User: The target is an HTH merR-type domain-containing protein from Pseudomonadota.

Target sequence: MLISDFAGATGLSRDTVRFYVRLGLLRPRTSDKGGRHPYHFFTAEDVQTAEVIRVGQSLGLSLKEIAALDTERRESGIAGERLIEILSGQLASLEAKARELEKMTRFVRAKIDWLAAGGKGSHPNFGQCGCGV

Starting binder sequence: GDDEEEEEEEEEDEAIIAIFERAFEQMIRDFARLARKFLRYFGDGLDEAERERIVQYFARRLRRPYRAVLRSLERELERRRRQ

The predicted pose of the binder on its target:
Amino acid sequence: MLISDFAGATGLSRDTVRFYVRLGLLRPRTSDKGGRHPYHFFTAEDVQTAEVIRVGQSLGLSLKEIAALDTERRESGIAGERLIEILSGQLASLEAKARELEKMTRFVRAKIDWLAAGGKGSHPNFGQCGCGV
Amino acid sequence: GDDEEEEEEEEEDEAIIAIFERAFEQMIRDFARLARKFLRYFGDGLDEAERERIVQYFARRLRRPYRAVLRSLERELERRRRQ
Repeated sequence: MLISDFAGATGLSRDTVRFYVRLGLLRPRTSDKGGRHPYHFFTAEDVQTAEVIRVGQSLGLSLKEIAALDTERRESGIAGERLIEILSGQLASLEAKARELEKMTRFVRAKIDWLAAGGKGSHPNFGQCGCGV
Repeated sequence: GDDEEEEEEEEEDEAIIAIFERAFEQMIRDFARLARKFLRYFGDGLDEAERERIVQYFARRLRRPYRAVLRSLERELERRRRQ
């Protein structure tokens, strides 16, 4: 598929797709038919690669880190221990979110107690109380 | 009166807890889905059973702190009902 169809299928902008090609993350075949400006042809495998890039970013990896992992995967393979370490880093982020939510449960109660007292004293803020009280 | 009001309040509290529990399970499922896709692509040296064991290990560990949130919420709601 050409870049317009690929961008539509993946939800990426054409500039982002071109950037991924420059980084070596996408390796489309090049057509000679265009003469002056060869066209890139993307496959279903390239759609899967774009999804993996999105997955890696959701796990907290930069594009450079994802590209380096992909190079390592192709050249030597990636040890399971290293993959576990990467997932462990994302786990820490989700655990931090759980701590924020626990703080919010305490401030739900503080808001209820404040209202029951007629709104006197310091007024809790749910957004602030969850993150930075 | 009072019996109906207390029963209605308890049902509301149970609904609140269920909403949080559903959201936490969705977050854990989303992490597991991402981890599976990641391991399938980058984990050439792992078989499917190894990848699933890793995913389940992290899902189980992640569930622990969110269960603590649920227990905290349940405790706060129950204390409110007694007042």

Expert: Every structure and outcome here is a computed prediction, with no binding measurements behind it.

User: Could F42→K + G43→L give the binder a tighter predicted hold on the target?

Expert: No, a far looser hold is predicted, and the starting design remains the parent. The binder's F42 packs against target V52, L69, D70, R73 and I78, while G43 grazes target L83. The variant has no reliable bound pose. A charge in a largely greasy pocket could be responsible, as could crowding where glycine was.

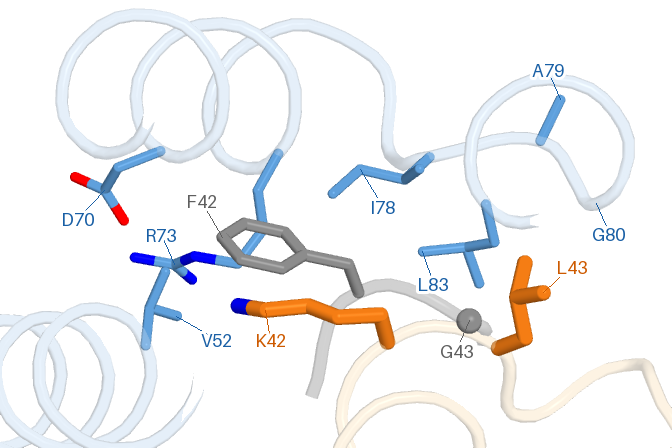
F42→K + G43→L near target V52, R73, I78 and L83, with old side chains gray, new ones orange and target residues blue. The close-ups each come from a single predicted structure, whose polar contacts are dashed; some don't hold up in repeat predictions, and the text doesn't count them.

User: Does the L77→F variant outperform the parent in predicted binding?

Expert: Yes, it is predicted to outperform, and becomes the parent. On the binder's second helix, L77 makes no lasting target contact, whereas phenylalanine rests against target R109. The larger ring probably bridges a gap, and aromatic faces suit arginine's flat side chain.

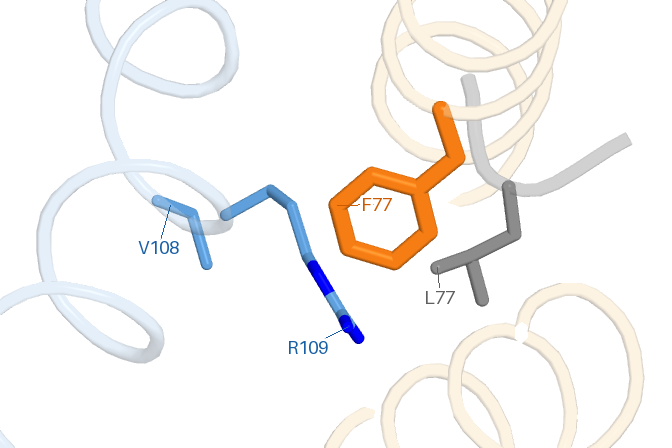
L77→F beside target V108 and R109.

User: Is the modelled effect of L46→R on affinity enhancing, neutral or detrimental?

Expert: Strongly detrimental in the model, so the parent stays. L46, in the loop between the binder's helices, lies against target G80. Arginine finds no stable partner, and contacts with target A98 and T105 slip far along the interface. The leucine may help seat the loop, a job poorly suited to a long, charged side chain.

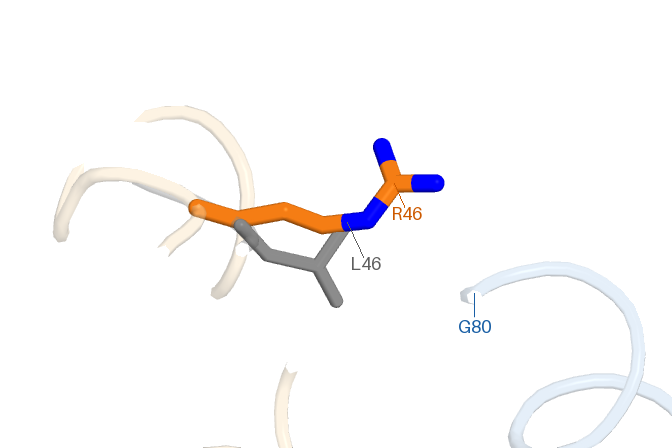
L46→R near target G80.

User: In short, what is the expected effect of F24→L + R75→E on binding?

Expert: They are expected to diminish binding, and are dropped. F24, on the binder's first helix, packs against target L101, a contact leucine does not keep. Binder R75 only brushes target E102, and glutamate has no steady partner. The missing ring may be the cost, though an acid near E102 could also contribute.

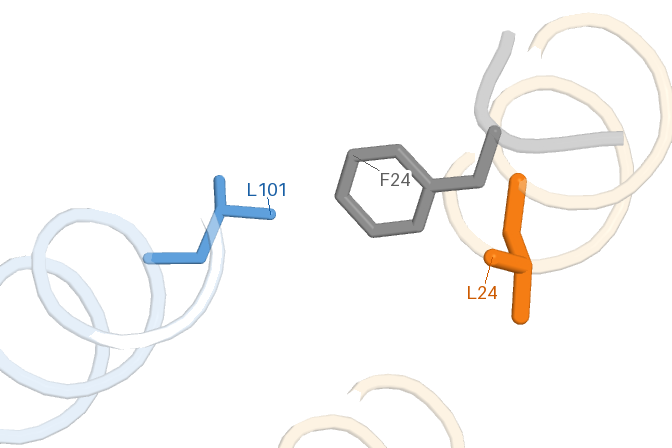
F24→L beside target L101.

User: Report the expected binding outcome of E9→Q + F58→L relative to the parent.

Expert: Likely improved, and both swaps carry forward. Binder position 9 only skims target R109 either way. On the second helix, F58 contacts target I84, L87, S88 and L91, while leucine keeps just L87 and L91. The smaller side chain may let the helices settle better, but the contacts do not clearly explain the gain, and neither swap is isolated.

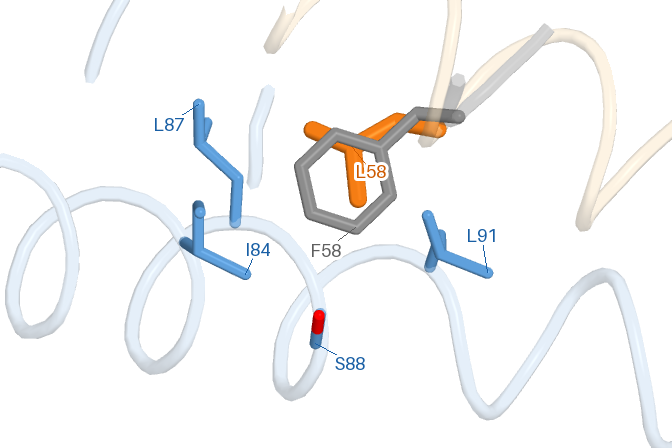
F58→L among target I84, L87, S88 and L91.

User: Could P65→H + Y66→N tighten the modelled hold?

Expert: Yes, a tighter hold is predicted, making this variant the parent. Binder P65 packs on target A98, whereas histidine lies against target E95 and hydrogen-bonds to R99. Binder Y66 touches target L94 and A98 and bonds to the L94 backbone, while asparagine hardly reaches A98. Histidine suits that polar patch, and removing proline may steady the second helix, but either swap could drive the gain.

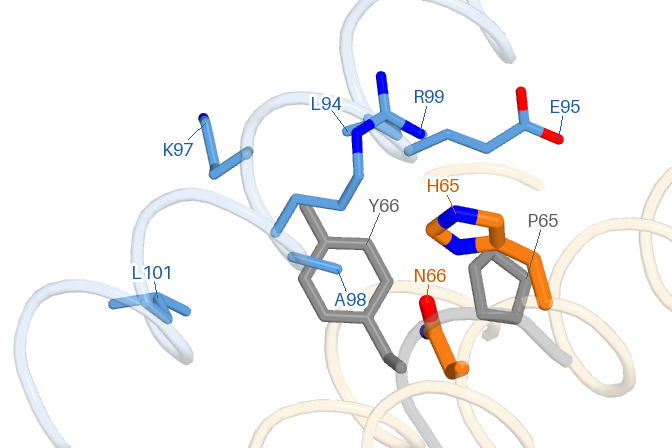
P65→H + Y66→N facing target L94, E95, A98 and R99.

User: Is the R79→Y variant predicted to outperform the parent?

Expert: No, their predicted binding is alike, so the parent stands. Neither side chain at binder position 79 engages the target steadily, which probably explains why trading a charge for a ring matters little.

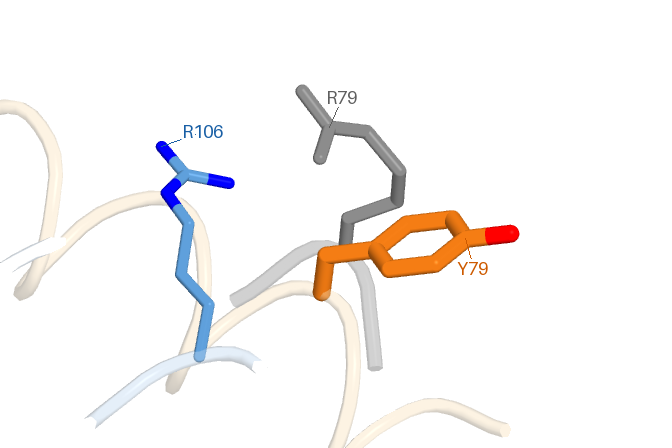
R79→Y near target R106.

User: How would you classify the predicted effect of F24→Y on affinity?

Expert: Neutral in the prediction, and F24 is kept. In this parent, the binder's F24 packs on target A98. Tyrosine does too, adding a hydrogen bond to the A98 backbone, while binder S72 loses its bond to target E102. Either ring seems to serve, perhaps because a new hydrogen bond must compete with water.

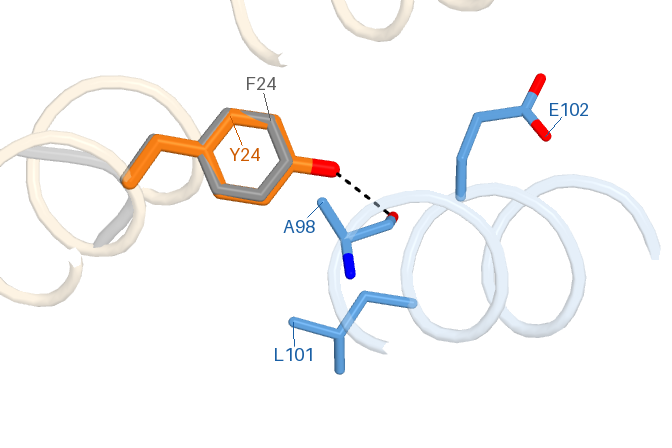
F24→Y beside target A98, L101 and E102.

User: Briefly, what should I expect from I16→L?

Expert: It is expected to have no real effect on binding, and is not adopted. Both residues, on the binder's first helix, only graze target T105. Reshaping a hydrophobic side chain at the fringe apparently changes little.

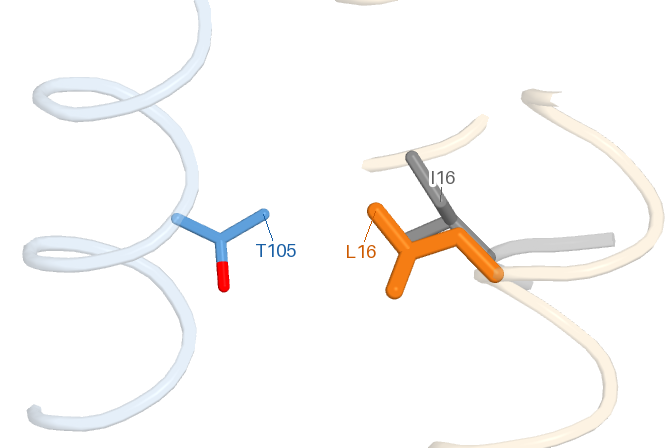
I16→L near target T105.

User: What is the expected binding outcome of F38→V + R79→K against the parent?

Expert: Likely impaired, so the parent stays. Binder F38 reaches a hydrophobic cluster of target L59, L61 and L87. Valine touches V55 and L59 but loses the other leucines. Binder position 79 remains out of steady contact and already tolerates tyrosine, so an underfilled pocket is the likelier cause, though that swap is not tested alone.

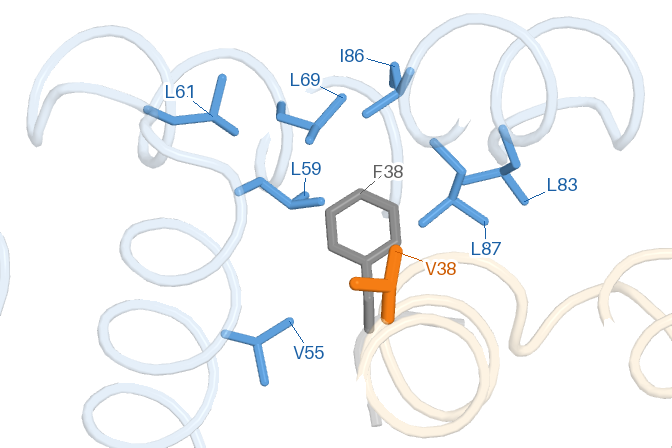
F38→V among target V55, L59, L61 and L87.

User: Could L34→I + R61→L give a tighter hold in the model?

Expert: No, the modelled hold stays similar, and neither swap is kept. Binder L34 covers target V55, S58 and L59, while isoleucine retains only L59. Leucine at binder position 61 still packs on target L91 but gives up arginine's hydrogen bond to S88 and salt bridge to E95. Those polar links may be dispensable, or new packing between binder F38 and target L83 may compensate.

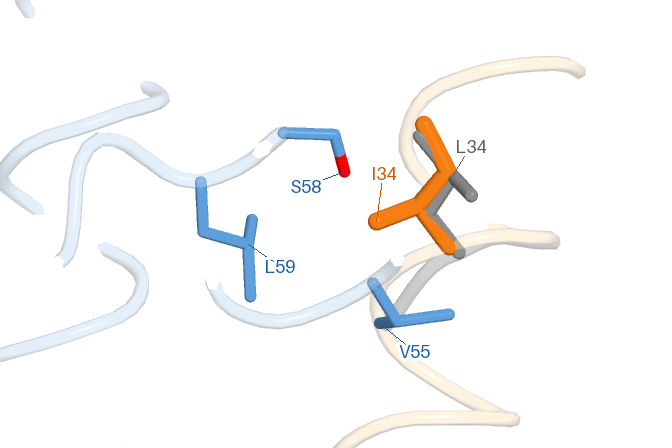
L34→I beside target V55, S58 and L59.

User: Does the L39→I + L62→Y variant beat the parent in predicted binding?

Expert: No, they are predicted to perform alike, leaving the parent unchanged. Binder L39 contacts target L83 and L87, and isoleucine keeps only L87. At binder position 62, tyrosine packs on target L91 and L94 just as leucine does, so there appears to be room for a ring without any reward.

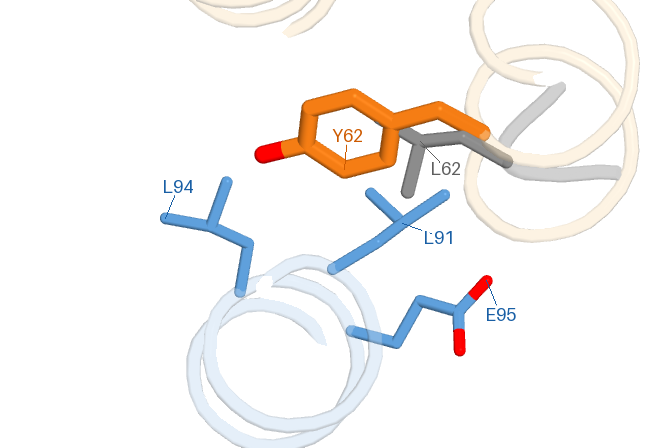
L62→Y against target L91, L94 and E95.

User: Classify the predicted effect of L39→I alone.

Expert: Neutral by prediction, so L39 stays. Isoleucine again keeps target L87 and loses L83, while binder I54 replaces L46 against target G80. The interface seems to absorb this small change of shape. It also suggests that L62→Y is neutral itself, rather than offsetting a gain or loss.

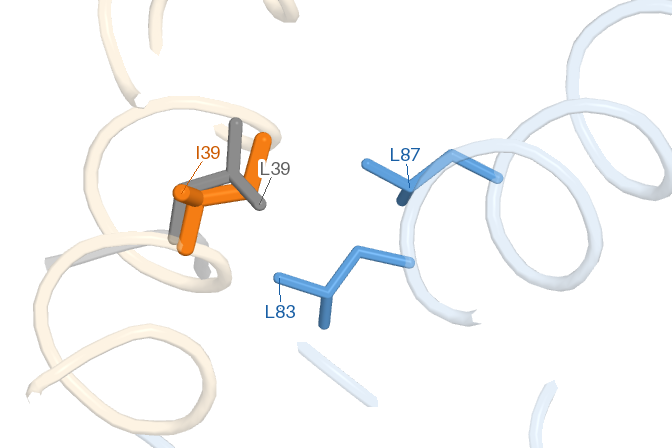
L39→I beside target L83 and L87.

User: What is A35→P expected to do?

Expert: It is expected to diminish binding, and is left out. Binder A35 scarcely meets target L87. Proline packs against it, but binder F31 and L34 lose target L59, and L34 also loses S58. Proline cannot donate a backbone hydrogen bond, so it probably distorts the first helix and displaces these neighbours.

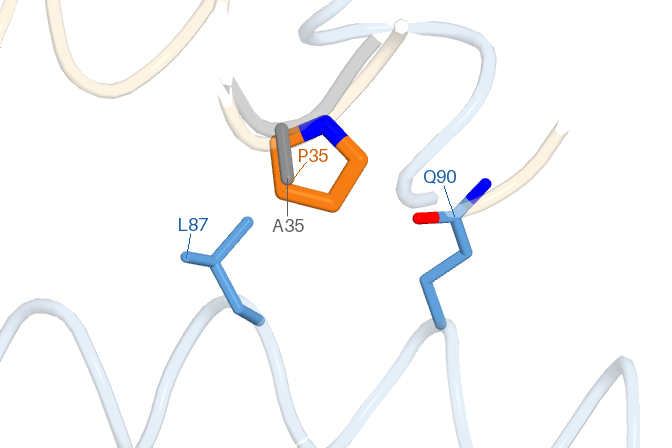
A35→P near target L87 and Q90.

User: Report the expected outcome of Q9→R + R80→Q relative to the parent.

Expert: Likely comparable in binding, so the parent is retained. Binder Q9 now packs on target R109, and arginine there sits near that like charge but forms a salt bridge with target D113. Binder R80 packs on target R109 and A110 and pairs with D113, all of which glutamine only brushes. The bridge effectively changes helices, which may explain the even result.

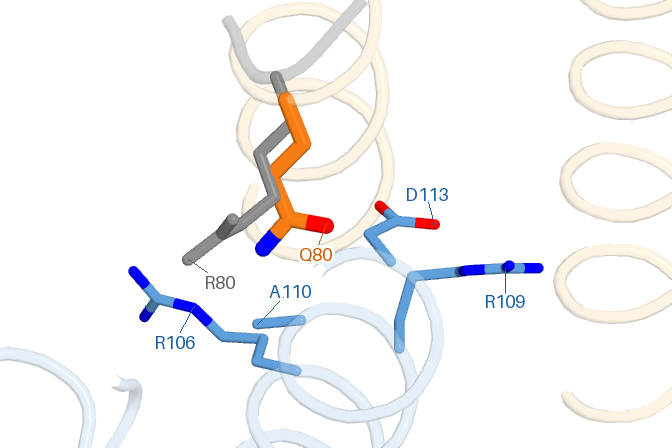
R80→Q facing target R106, R109, A110 and D113.

User: Could F20→L tighten the predicted hold?

Expert: No, the predicted hold stays similar, and F20 is kept. On the binder's first helix, F20 contacts target L101 and T105, and leucine keeps only L101. Binder F24 also picks up L101, perhaps making up for the smaller side chain.

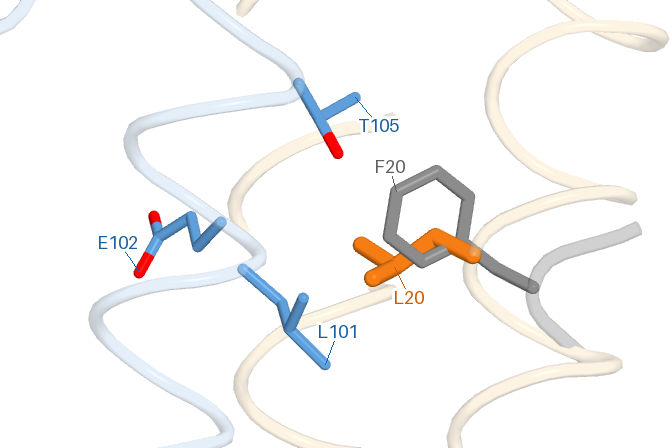
F20→L beside target L101, E102 and T105.

User: Which design is best overall, and what does this target want from a binder?

Expert: The best carries E9→Q + F58→L + P65→H + Y66→N + L77→F. It has a confidently modelled interface and is predicted to bind far better than the start.

Final sequence: GDDEEEEEQEEEDEAIIAIFERAFEQMIRDFARLARKFLRYFGDGLDEAERERIVQYLARRLRRHNRAVLRSLEREFERRRRQ

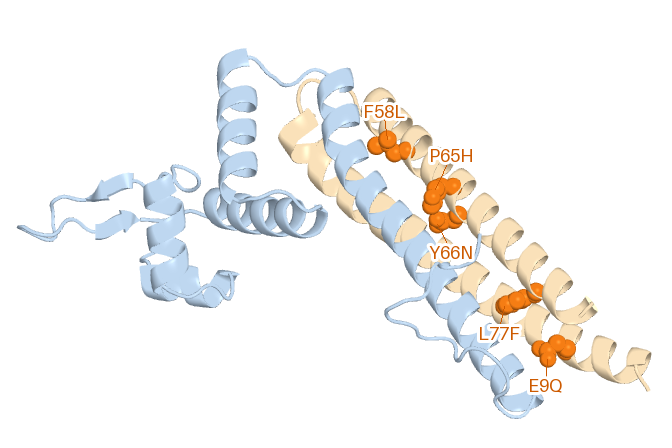
The final complex, with the target pale blue, the binder pale orange and side chains that differ from the start as orange spheres.

The predictions favor two unbroken binder helices laid along the target's hydrophobic surface. Binder F38 and F42 fill the patches around target L59/L61/L87 and V52/L69/I78, while binder Y41 hydrogen-bonds to target D70 and R73. Binder L46 anchors the loop at target G80, and binder F31, L58 and L62 cover the stretch around target L91.

Farther along, they favor aromatic rings at binder positions 24 and 77, the latter against target R109. They also favor the binder's polar H65 and N66 as a pair, with histidine reaching target R99. Binder positions 16, 20, 39, 62 and 79 tolerate the swaps tried, and extra polar contacts do not guarantee a predicted gain.

The predictions argue against arginine at binder position 46 and proline at 35. Shrinking F24 or F38, charging position 42 and enlarging G43 also look risky, though each appears only alongside another swap.